# Reading an antibody interface on APRIL

The target is APRIL (tumor necrosis factor ligand superfamily member 13), a cytokine that supports B-cell survival.

Target sequence: AVLTQKQKKQHSVLHLVPINATSKDDSDVTEVMWQPALRRGRGLQAQGYGVRIQDAGVYLLYSQVLFQDVTFTMGQVVSREGQGRQETLFRCIRSMPSHPDRAYNSCYSAGVFHLHQGDILSVIIPRARAKLNLSPHGTFLGFVKL

Its site combines an acidic loop (Asp25 to Val29), a loop from Val70 to Phe72, a basic loop (Pro126 to Arg129), and strands carrying Val77, Arg91, Ile93 and Ile124. The binder is an antibody Fv, numbered sequentially along each chain.

Starting design: VH: QVQLQESGPGLVKPSETLSLTCTVSGFSISRYSLHWVRQAPGKGLEWLGVIEFDGYTTYNTPFTSRLTISVDTSKNQFSLKLSSVTAADTAVYYCARQSSDGFDHWGQGTLVTVSS VL: EIVLTQSPDFQSVTPKEKVTITCRASQSVSDYLHWYQQKPDQSPKLLIKHVSESVSGIPSRFSGSGSGTDFTLTINSLEAEDAATYYCQQTISDPFTFGQGTKLEIK

Folding the sequences together gives this model.
Amino acid sequence: AVLTQKQKKQHSVLHLVPINATSKDDSDVTEVMWQPALRRGRGLQAQGYGVRIQDAGVYLLYSQVLFQDVTFTMGQVVSREGQGRQETLFRCIRSMPSHPDRAYNSCYSAGVFHLHQGDILSVIIPRARAKLNLSPHGTFLGFVKL
Amino acid sequence: QVQLQESGPGLVKPSETLSLTCTVSGFSISRYSLHWVRQAPGKGLEWLGVIEFDGYTTYNTPFTSRLTISVDTSKNQFSLKLSSVTAADTAVYYCARQSSDGFDHWGQGTLVTVSS
Amino acid sequence: EIVLTQSPDFQSVTPKEKVTITCRASQSVSDYLHWYQQKPDQSPKLLIKHVSESVSGIPSRFSGSGSGTDFTLTINSLEAEDAATYYCQQTISDPFTFGQGTKLEIK
């Protein structure tokens, strides 16, 4: 028998898809508003433009943004706000095609991070008025507690 | 009210490093991209580079080996260092804030002369 | 690198006249084109963003138009304080670039 056969660990999962992307006049960013598409367990709360971490732990984070924009360089930042500070967890950068009719590209990143209770995670595009494709198959954000 | 102000030495010797600081007030430096632009006497505007709210930097191609832009959020400051200067680097240096792509607020500019 | 070419380089103008300044991009910049005014010994001042969008505190006599590669700044009924150098700027692609400038002087 396998003496080290572990009980199947129950991982909290939250997979989010976009509702909207907006840019405020007095900022230099575009932010994505999320809704849950797949949820297992508790400890993660979608809060519009952010996701609140209710259970501290080690998480696999992944994000993809599908851009439909004519600027030469696009990308996204996954940002953590908590404990009185804001911090970039990871950033993805892609060159856009030079022809306007082909101005689609996607940018995917994933990483593993220790997150604390009360952290708010968000996806920020460091360009105002960025044009995104909001298809749930092209733009998404996900969390898996390990 | 939004304000930006450049500071630093007005005279720098050739081959040394030009170092400037931009002090900002009236906005959160962590929500904006911040730029350096220069203007040689009697000439047009030349974009040097940007530091984005998360610290990512992009430099104009001629400067990639000599230019460093950095931020100190605790002091509401961002800085420019340009190494190995020559007389061609004599210019008025501006810091500027980007908002919805336009540079909506600029510092007053500081003249830096590169001379022996 | 995207080159912006302004016309004219210089223009001597009479108050109350309509003035147009053009900016042509070496490739499409979509609507990522902005206009600045610079008076002697002053920093640049944003006049128009994204081709035609107004900026708070800028007189309504300033307007912009165009798309793609060809853009125009218009001053309807020029005033004496409008004597300055005008620059276009593109922000679609790094490096960001400015036009060479158009200097307006009062006759």

All structures and binding effects here are computed rather than measured. Each variant is built on the running best and compared with it.

## Around target Arg91 and Thr71

What does heavy-chain E52L do in CDR-H2?

Prediction: It probably weakens binding. Glu52 forms a salt bridge with target Arg91 and rests against Pro126. Leucine cannot be placed reliably, leaving the cause uncertain.

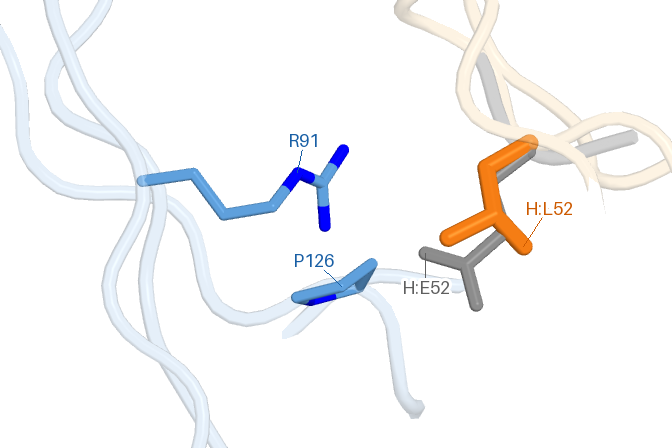
Heavy-chain E52L, with the old side chain gray, the new one orange, and target Arg91 and Pro126 blue. These views use one predicted model apiece and draw its polar contacts as dashes; the text goes by what most predictions agree on, which may be fewer bonds.

How does nearby heavy-chain Y56E fare?

Prediction: It is expected to weaken binding. Tyr56 lies against target Arg91 and Ile93. The glutamate's position is uncertain, but the ring's broad surface may matter more than a charge complementary to arginine.

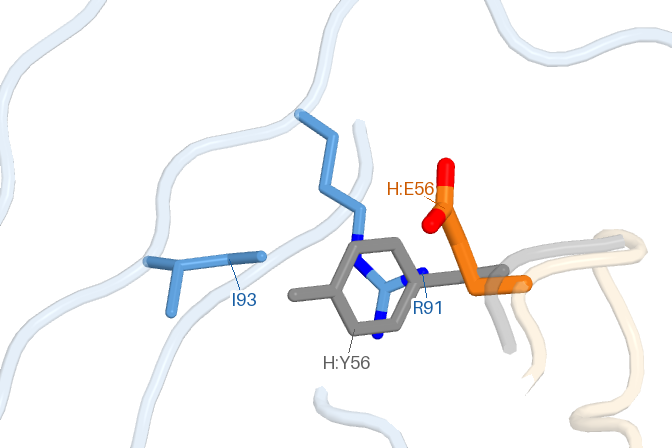
Heavy-chain Y56E beside target Arg91 and Ile93.

What follows from light-chain Y32L in CDR-L1?

Prediction: Modelled binding probably weakens, so the starting design stays. Tyr32 leans on target Thr71. Leucine may replace a flat ring poorly, though no dependable structure confirms this.

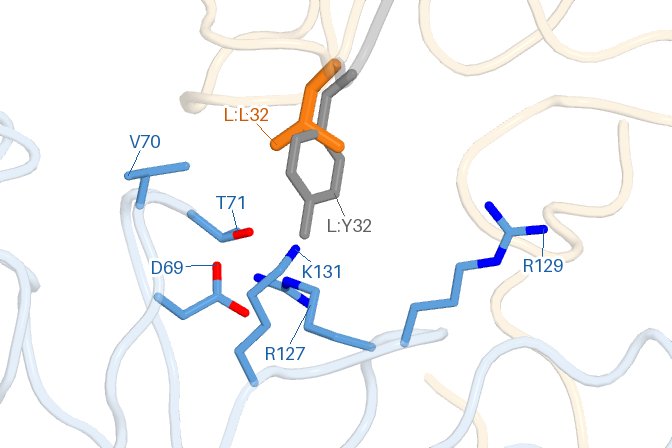
Light-chain Y32L near target Val70, Thr71 and Arg127.

## The target's loops and neighboring strands

What happens with heavy-chain Q98A + S99A and light-chain Y32F?

Prediction: The combination is predicted to strengthen binding and becomes the running best. Ala98 eases away from target Asp28, Ala99 grazes the acidic loop, and Phe32 only brushes target Val70 and Thr71. Heavy-chain Arg31 and Asp101 gain backbone hydrogen bonds with target Asp28. The loop may settle better, but no single edit can take the credit.

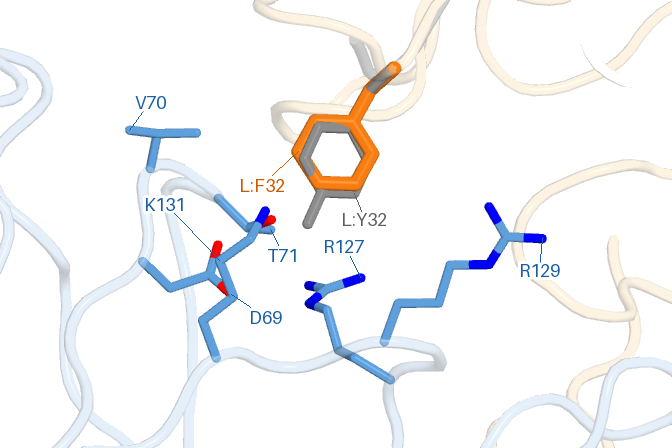
Light-chain Y32F near target Val70, Thr71 and Arg127.

What about heavy-chain S100K with light-chain F32Y + D94Q?

Prediction: Together they weaken computed binding. Lys100 forms a salt bridge with target Asp25, Tyr32 regains target Thr71, and Gln94 reaches target Phe72. Losses elsewhere, including heavy-chain Tyr32's hydrogen bond to target Asp26, may outweigh these gains.

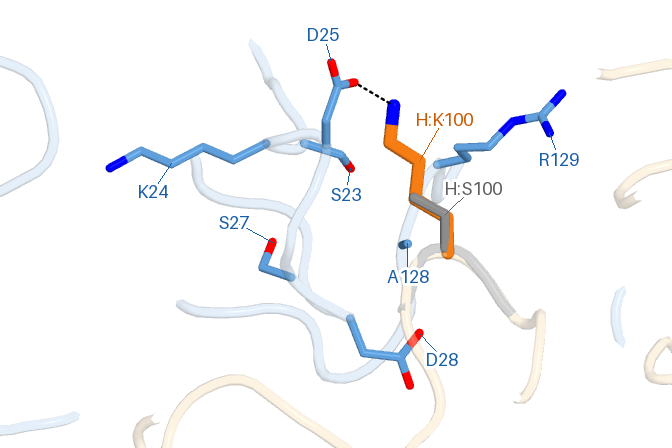
Heavy-chain S100K among target Asp25, Ser27 and Arg129.

How does heavy-chain D54Q affect binding?

Prediction: A large weakening is expected. In CDR-H2, Asp54 touches target Thr88 and pairs with Arg91. Glutamine, longer and neutral, has no reliable placement, but the result suggests a need for a short acid.

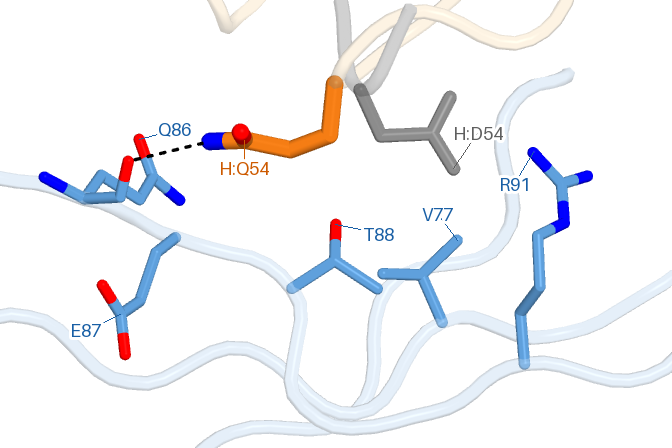
Heavy-chain D54Q beside target Thr88 and Arg91.

What comes of heavy-chain A98L + A99S with light-chain F32K?

Prediction: Modelled binding is about unchanged, and the edits are dropped. Leu98 meets target Asp28, Ser99 hydrogen-bonds to target Asp26's backbone, and Lys32 makes little contact. Heavy-chain Tyr32 loses its hydrogen bonds to Asp26, possibly cancelling the gains.

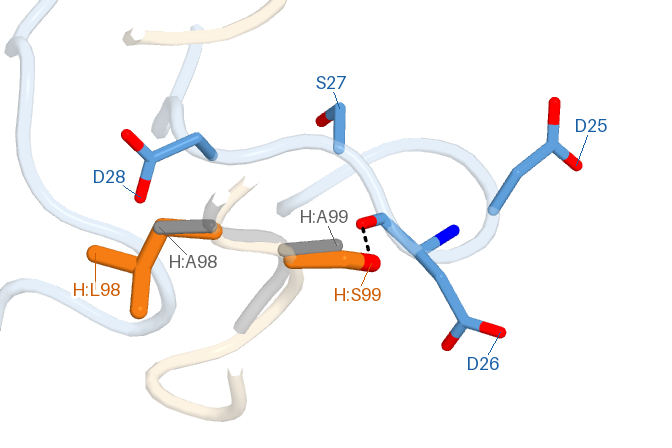
Heavy-chain A98L + A99S along target Asp25 to Asp28.

## The light chain at target Arg129

What does the framework edit light-chain K49Q do?

Prediction: It is predicted to weaken binding, despite removing a positive charge near target Arg129, which glutamine scarcely reaches. Heavy-chain Ser30 and Arg31 lose hydrogen bonds to target Gln86 and Asp28, so the effect may spread across the interface.

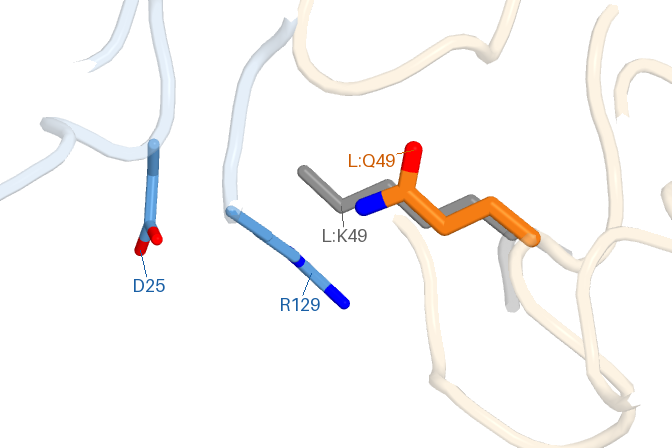
Light-chain K49Q near target Asp25 and Arg129.

And light-chain H50E, in CDR-L2?

Prediction: Computed binding weakens. Glutamate keeps histidine's contact with target Arg129 and adds a salt bridge, but heavy-chain hydrogen bonds to target Gln86 and Asp26 are lost. A new ion pair may not repay those losses and the cost of shedding water.

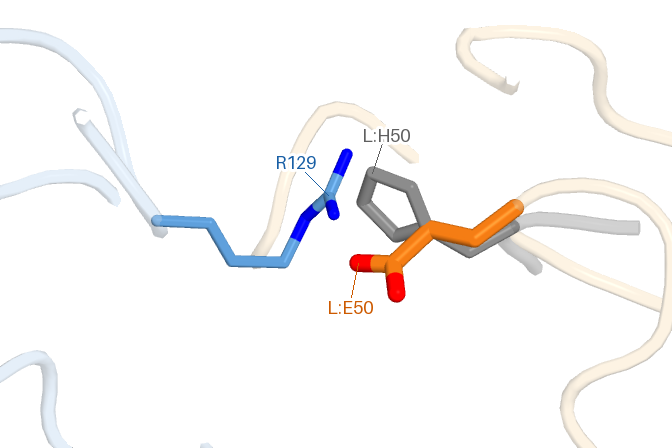
Light-chain H50E beside target Arg129.

## CDR-H3 along the acidic loop

What does heavy-chain A99S do alone?

Prediction: Expected binding hardly changes, and alanine stays. Serine turns a glancing contact into a hydrogen bond with target Asp25's backbone, perhaps offset by heavy-chain Arg97 losing its salt bridge to target Asp26.

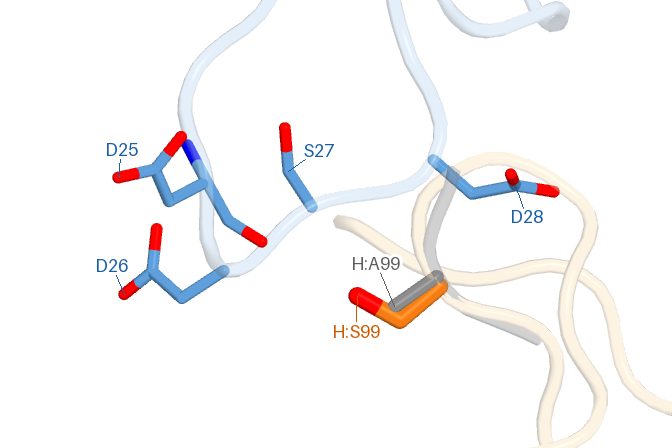
Heavy-chain A99S along target Asp25 to Asp28.

And heavy-chain A98L alone?

Prediction: It slightly weakens modelled binding. Leucine presses on target Asp28, which alanine hardly reaches, while CDR-H1 loses contacts with target Gln86, Val29 and Asp26. Nonpolar bulk may suit this charged neighbor poorly.

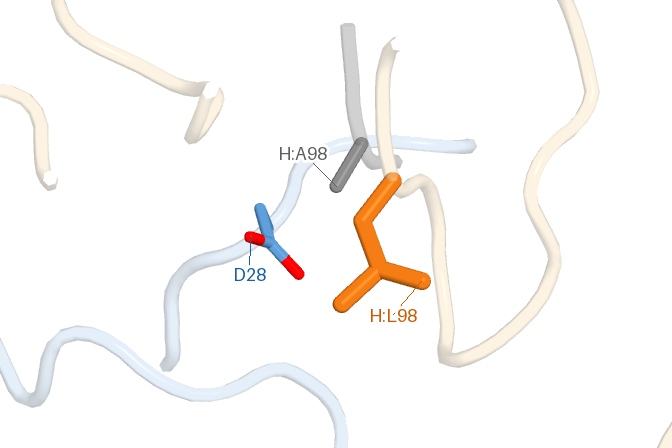
Heavy-chain A98L beside target Asp28.

How does heavy-chain S100E with light-chain K49L + I92V fare?

Prediction: This variant is predicted to weaken binding. Glu100 pairs with target Arg129 but trades serine's hydrogen bond to target Asp25 for a like-charge encounter. Leu49 only grazes Arg129, while Val92 keeps the backbone bond to target Phe72. The cost cannot be assigned to one edit.

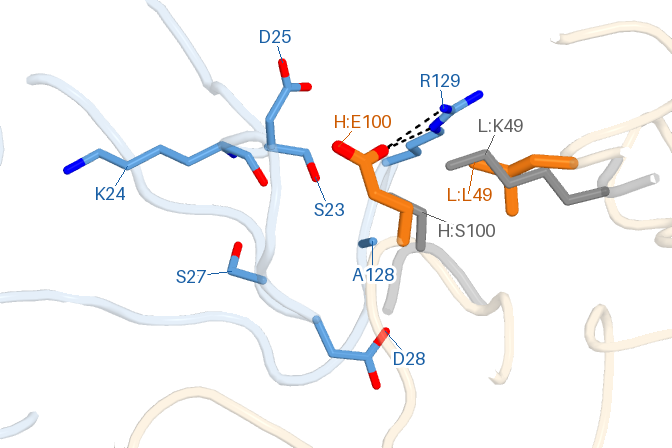
Heavy-chain S100E and light-chain K49L near target Asp25 and Arg129.

What is the effect of heavy-chain A98N?

Prediction: Computed binding stays about level, so alanine remains. Asparagine reaches target Asp28 while contacts with target Val29 slip elsewhere. Filling this space apparently brings no net benefit.

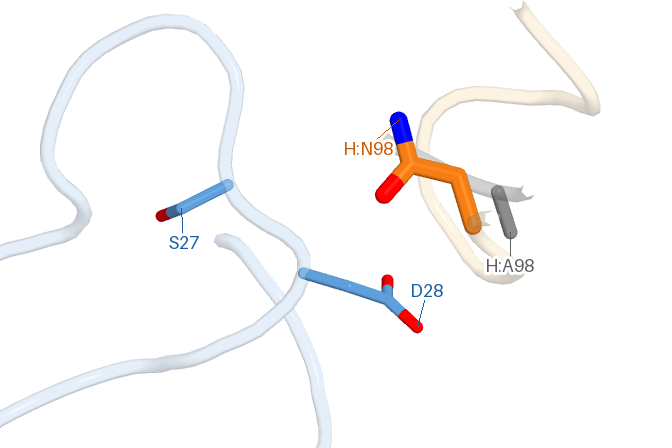
Heavy-chain A98N beside target Ser27 and Asp28.

## From target Pro126 to the acidic loop

What happens with heavy-chain E52Y?

Prediction: Tyrosine is predicted to strengthen binding and joins the running best. It keeps contact with target Pro126 and gives up the Arg91 salt bridge, which therefore seems dispensable at this position. Heavy-chain Ser100 gains a backbone hydrogen bond to target Asp28. Given leucine's probable setback, an aromatic shape may matter more than simple hydrophobicity.

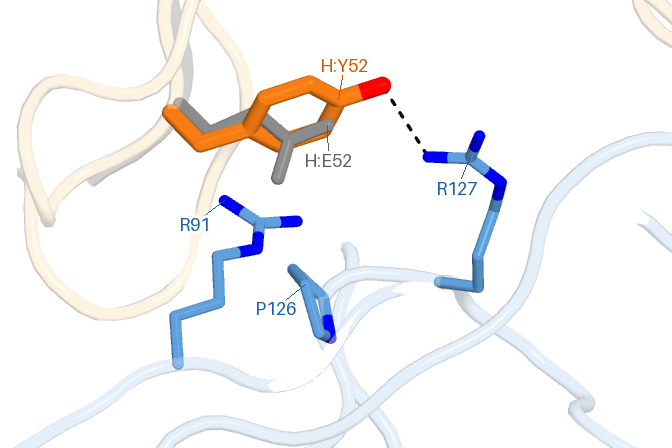
Heavy-chain E52Y among target Arg91, Pro126 and Arg127.

What about heavy-chain A99H with light-chain F32Q + S93V?

Prediction: Little change in binding is expected, and none is kept. His99 hydrogen-bonds to the backbone of target Asp25 and Ser27, Gln32 stays peripheral, and Val93 touches target Phe72 as serine does. Heavy-chain Ser33 loses its bond to target Asp28, perhaps evening the balance.

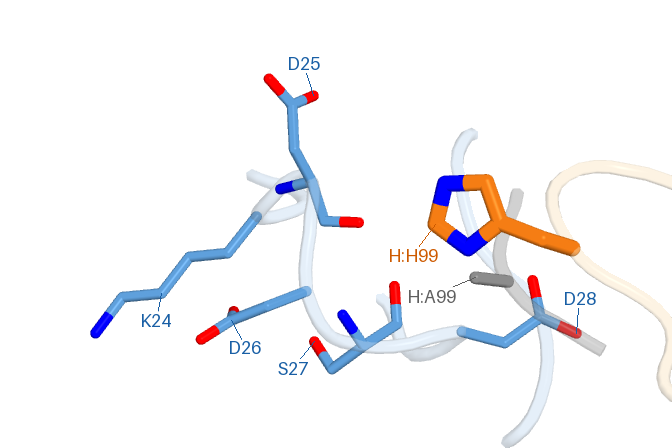
Heavy-chain A99H along target Lys24 to Asp28.

What does heavy-chain A99S do with Tyr52 present?

Prediction: It now greatly weakens modelled binding. Ala99 here sits against target Asp26. Serine bonds to that residue's backbone, but heavy-chain Arg31 loses its salt bridge to target Glu31, and heavy-chain Ser100 its backbone bond to target Ser27. An edit's effect evidently can depend on the design around it.

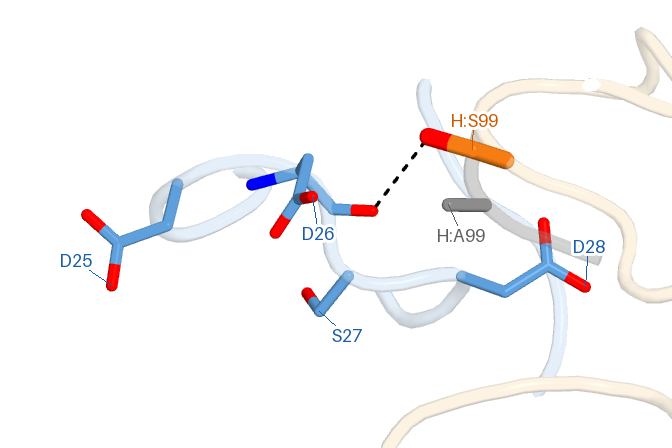
Heavy-chain A99S near target Asp26 and Ser27.

## Between target Asp28 and Arg129

How does heavy-chain D101N fare?

Prediction: It strengthens predicted binding and is carried forward. Asp101 makes a backbone hydrogen bond with target Asp28 but puts acid beside acid. Similarly shaped asparagine keeps the bond and presumably relieves the repulsion. Light-chain Phe32 also gains contact with target Arg127.

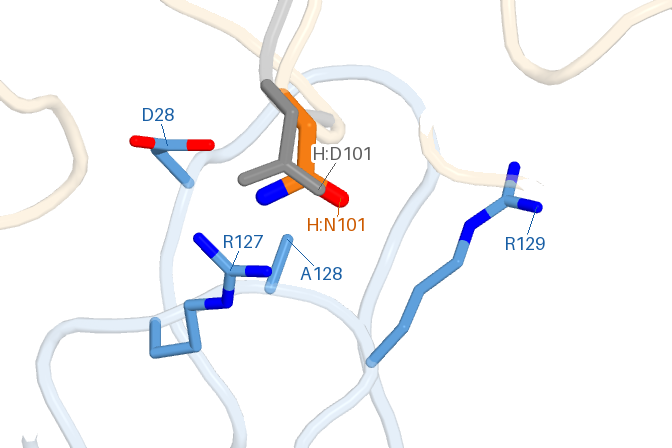
Heavy-chain D101N near target Asp28 and Arg127.

What results from heavy-chain S30N + A98V + S100D?

Prediction: Computed binding is much the same, so the running best stands. Asn30 preserves the hydrogen bond to target Gln86, and Val98 reaches target Asp28. Asp100 pairs with target Arg129 but lies near the like charge of target Asp25.

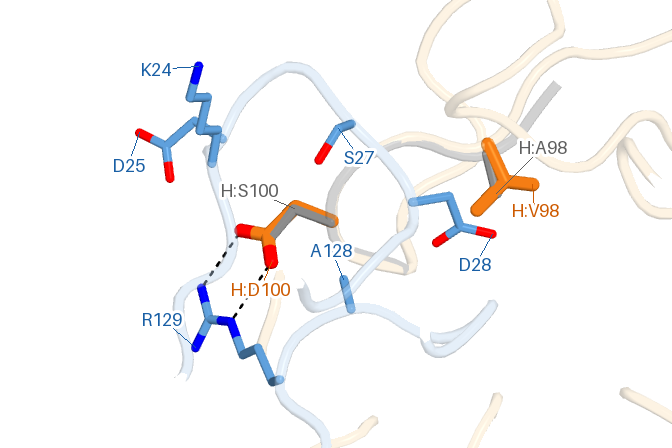
Heavy-chain A98V + S100D near target Asp25, Asp28 and Arg129.

And heavy-chain S100D alone?

Prediction: No real shift in binding is expected, and serine stays. Its hydrogen bond to target Arg129 becomes a salt bridge, plausibly offset by repulsion from target Asp25 and the loss of heavy-chain Arg97's pairing with target Asp26.

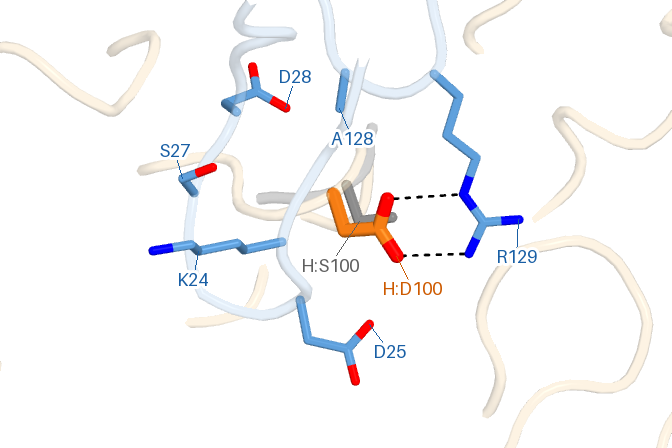
Heavy-chain S100D near target Asp25 and Arg129.

## The whole interface

The overall best carries heavy-chain E52Y + Q98A + S99A + D101N and light-chain Y32F. Its interface is modelled confidently, and it is predicted to bind far more strongly than the start.

Final design: VH: QVQLQESGPGLVKPSETLSLTCTVSGFSISRYSLHWVRQAPGKGLEWLGVIYFDGYTTYNTPFTSRLTISVDTSKNQFSLKLSSVTAADTAVYYCARAASNGFDHWGQGTLVTVSS VL: EIVLTQSPDFQSVTPKEKVTITCRASQSVSDFLHWYQQKPDQSPKLLIKHVSESVSGIPSRFSGSGSGTDFTLTINSLEAEDAATYYCQQTISDPFTFGQGTKLEIK

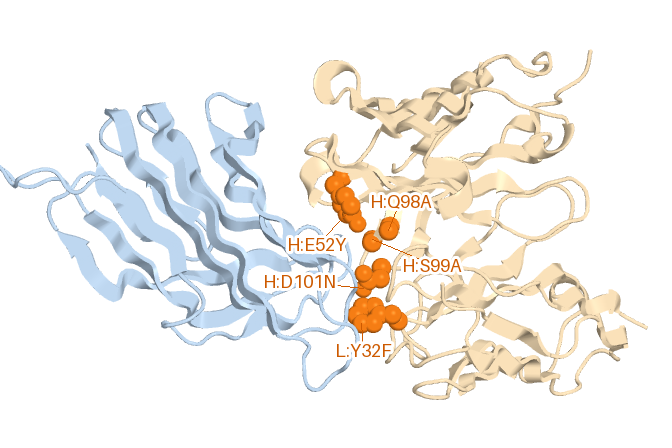
The final complex, with the target pale blue, the binder pale orange, and changed side chains as orange spheres.

At the target's strands and Pro126, the predictions favor a short acid at heavy-chain 54 for target Arg91, flanked by aromatic rings at 52 and 56. Along the acidic loop, they favor compact, uncharged heavy-chain residues: Ala98, Ala99, Ser100 and Asn101. Position 98 tolerates asparagine and 100 tolerates aspartate, but an acid at 101 is disfavored, as is serine at 99 alongside Tyr52.

On the light chain, they favor keeping Lys49 and His50 near target Arg129, with Lys49 pairing with target Asp25 in the final model. A ring at light-chain 32 is probably preferable to leucine, although polar residues pass in combinations. Above all, the predictions discourage adding salt bridges or bulk at the expense of heavy-chain hydrogen bonds to the acidic loop.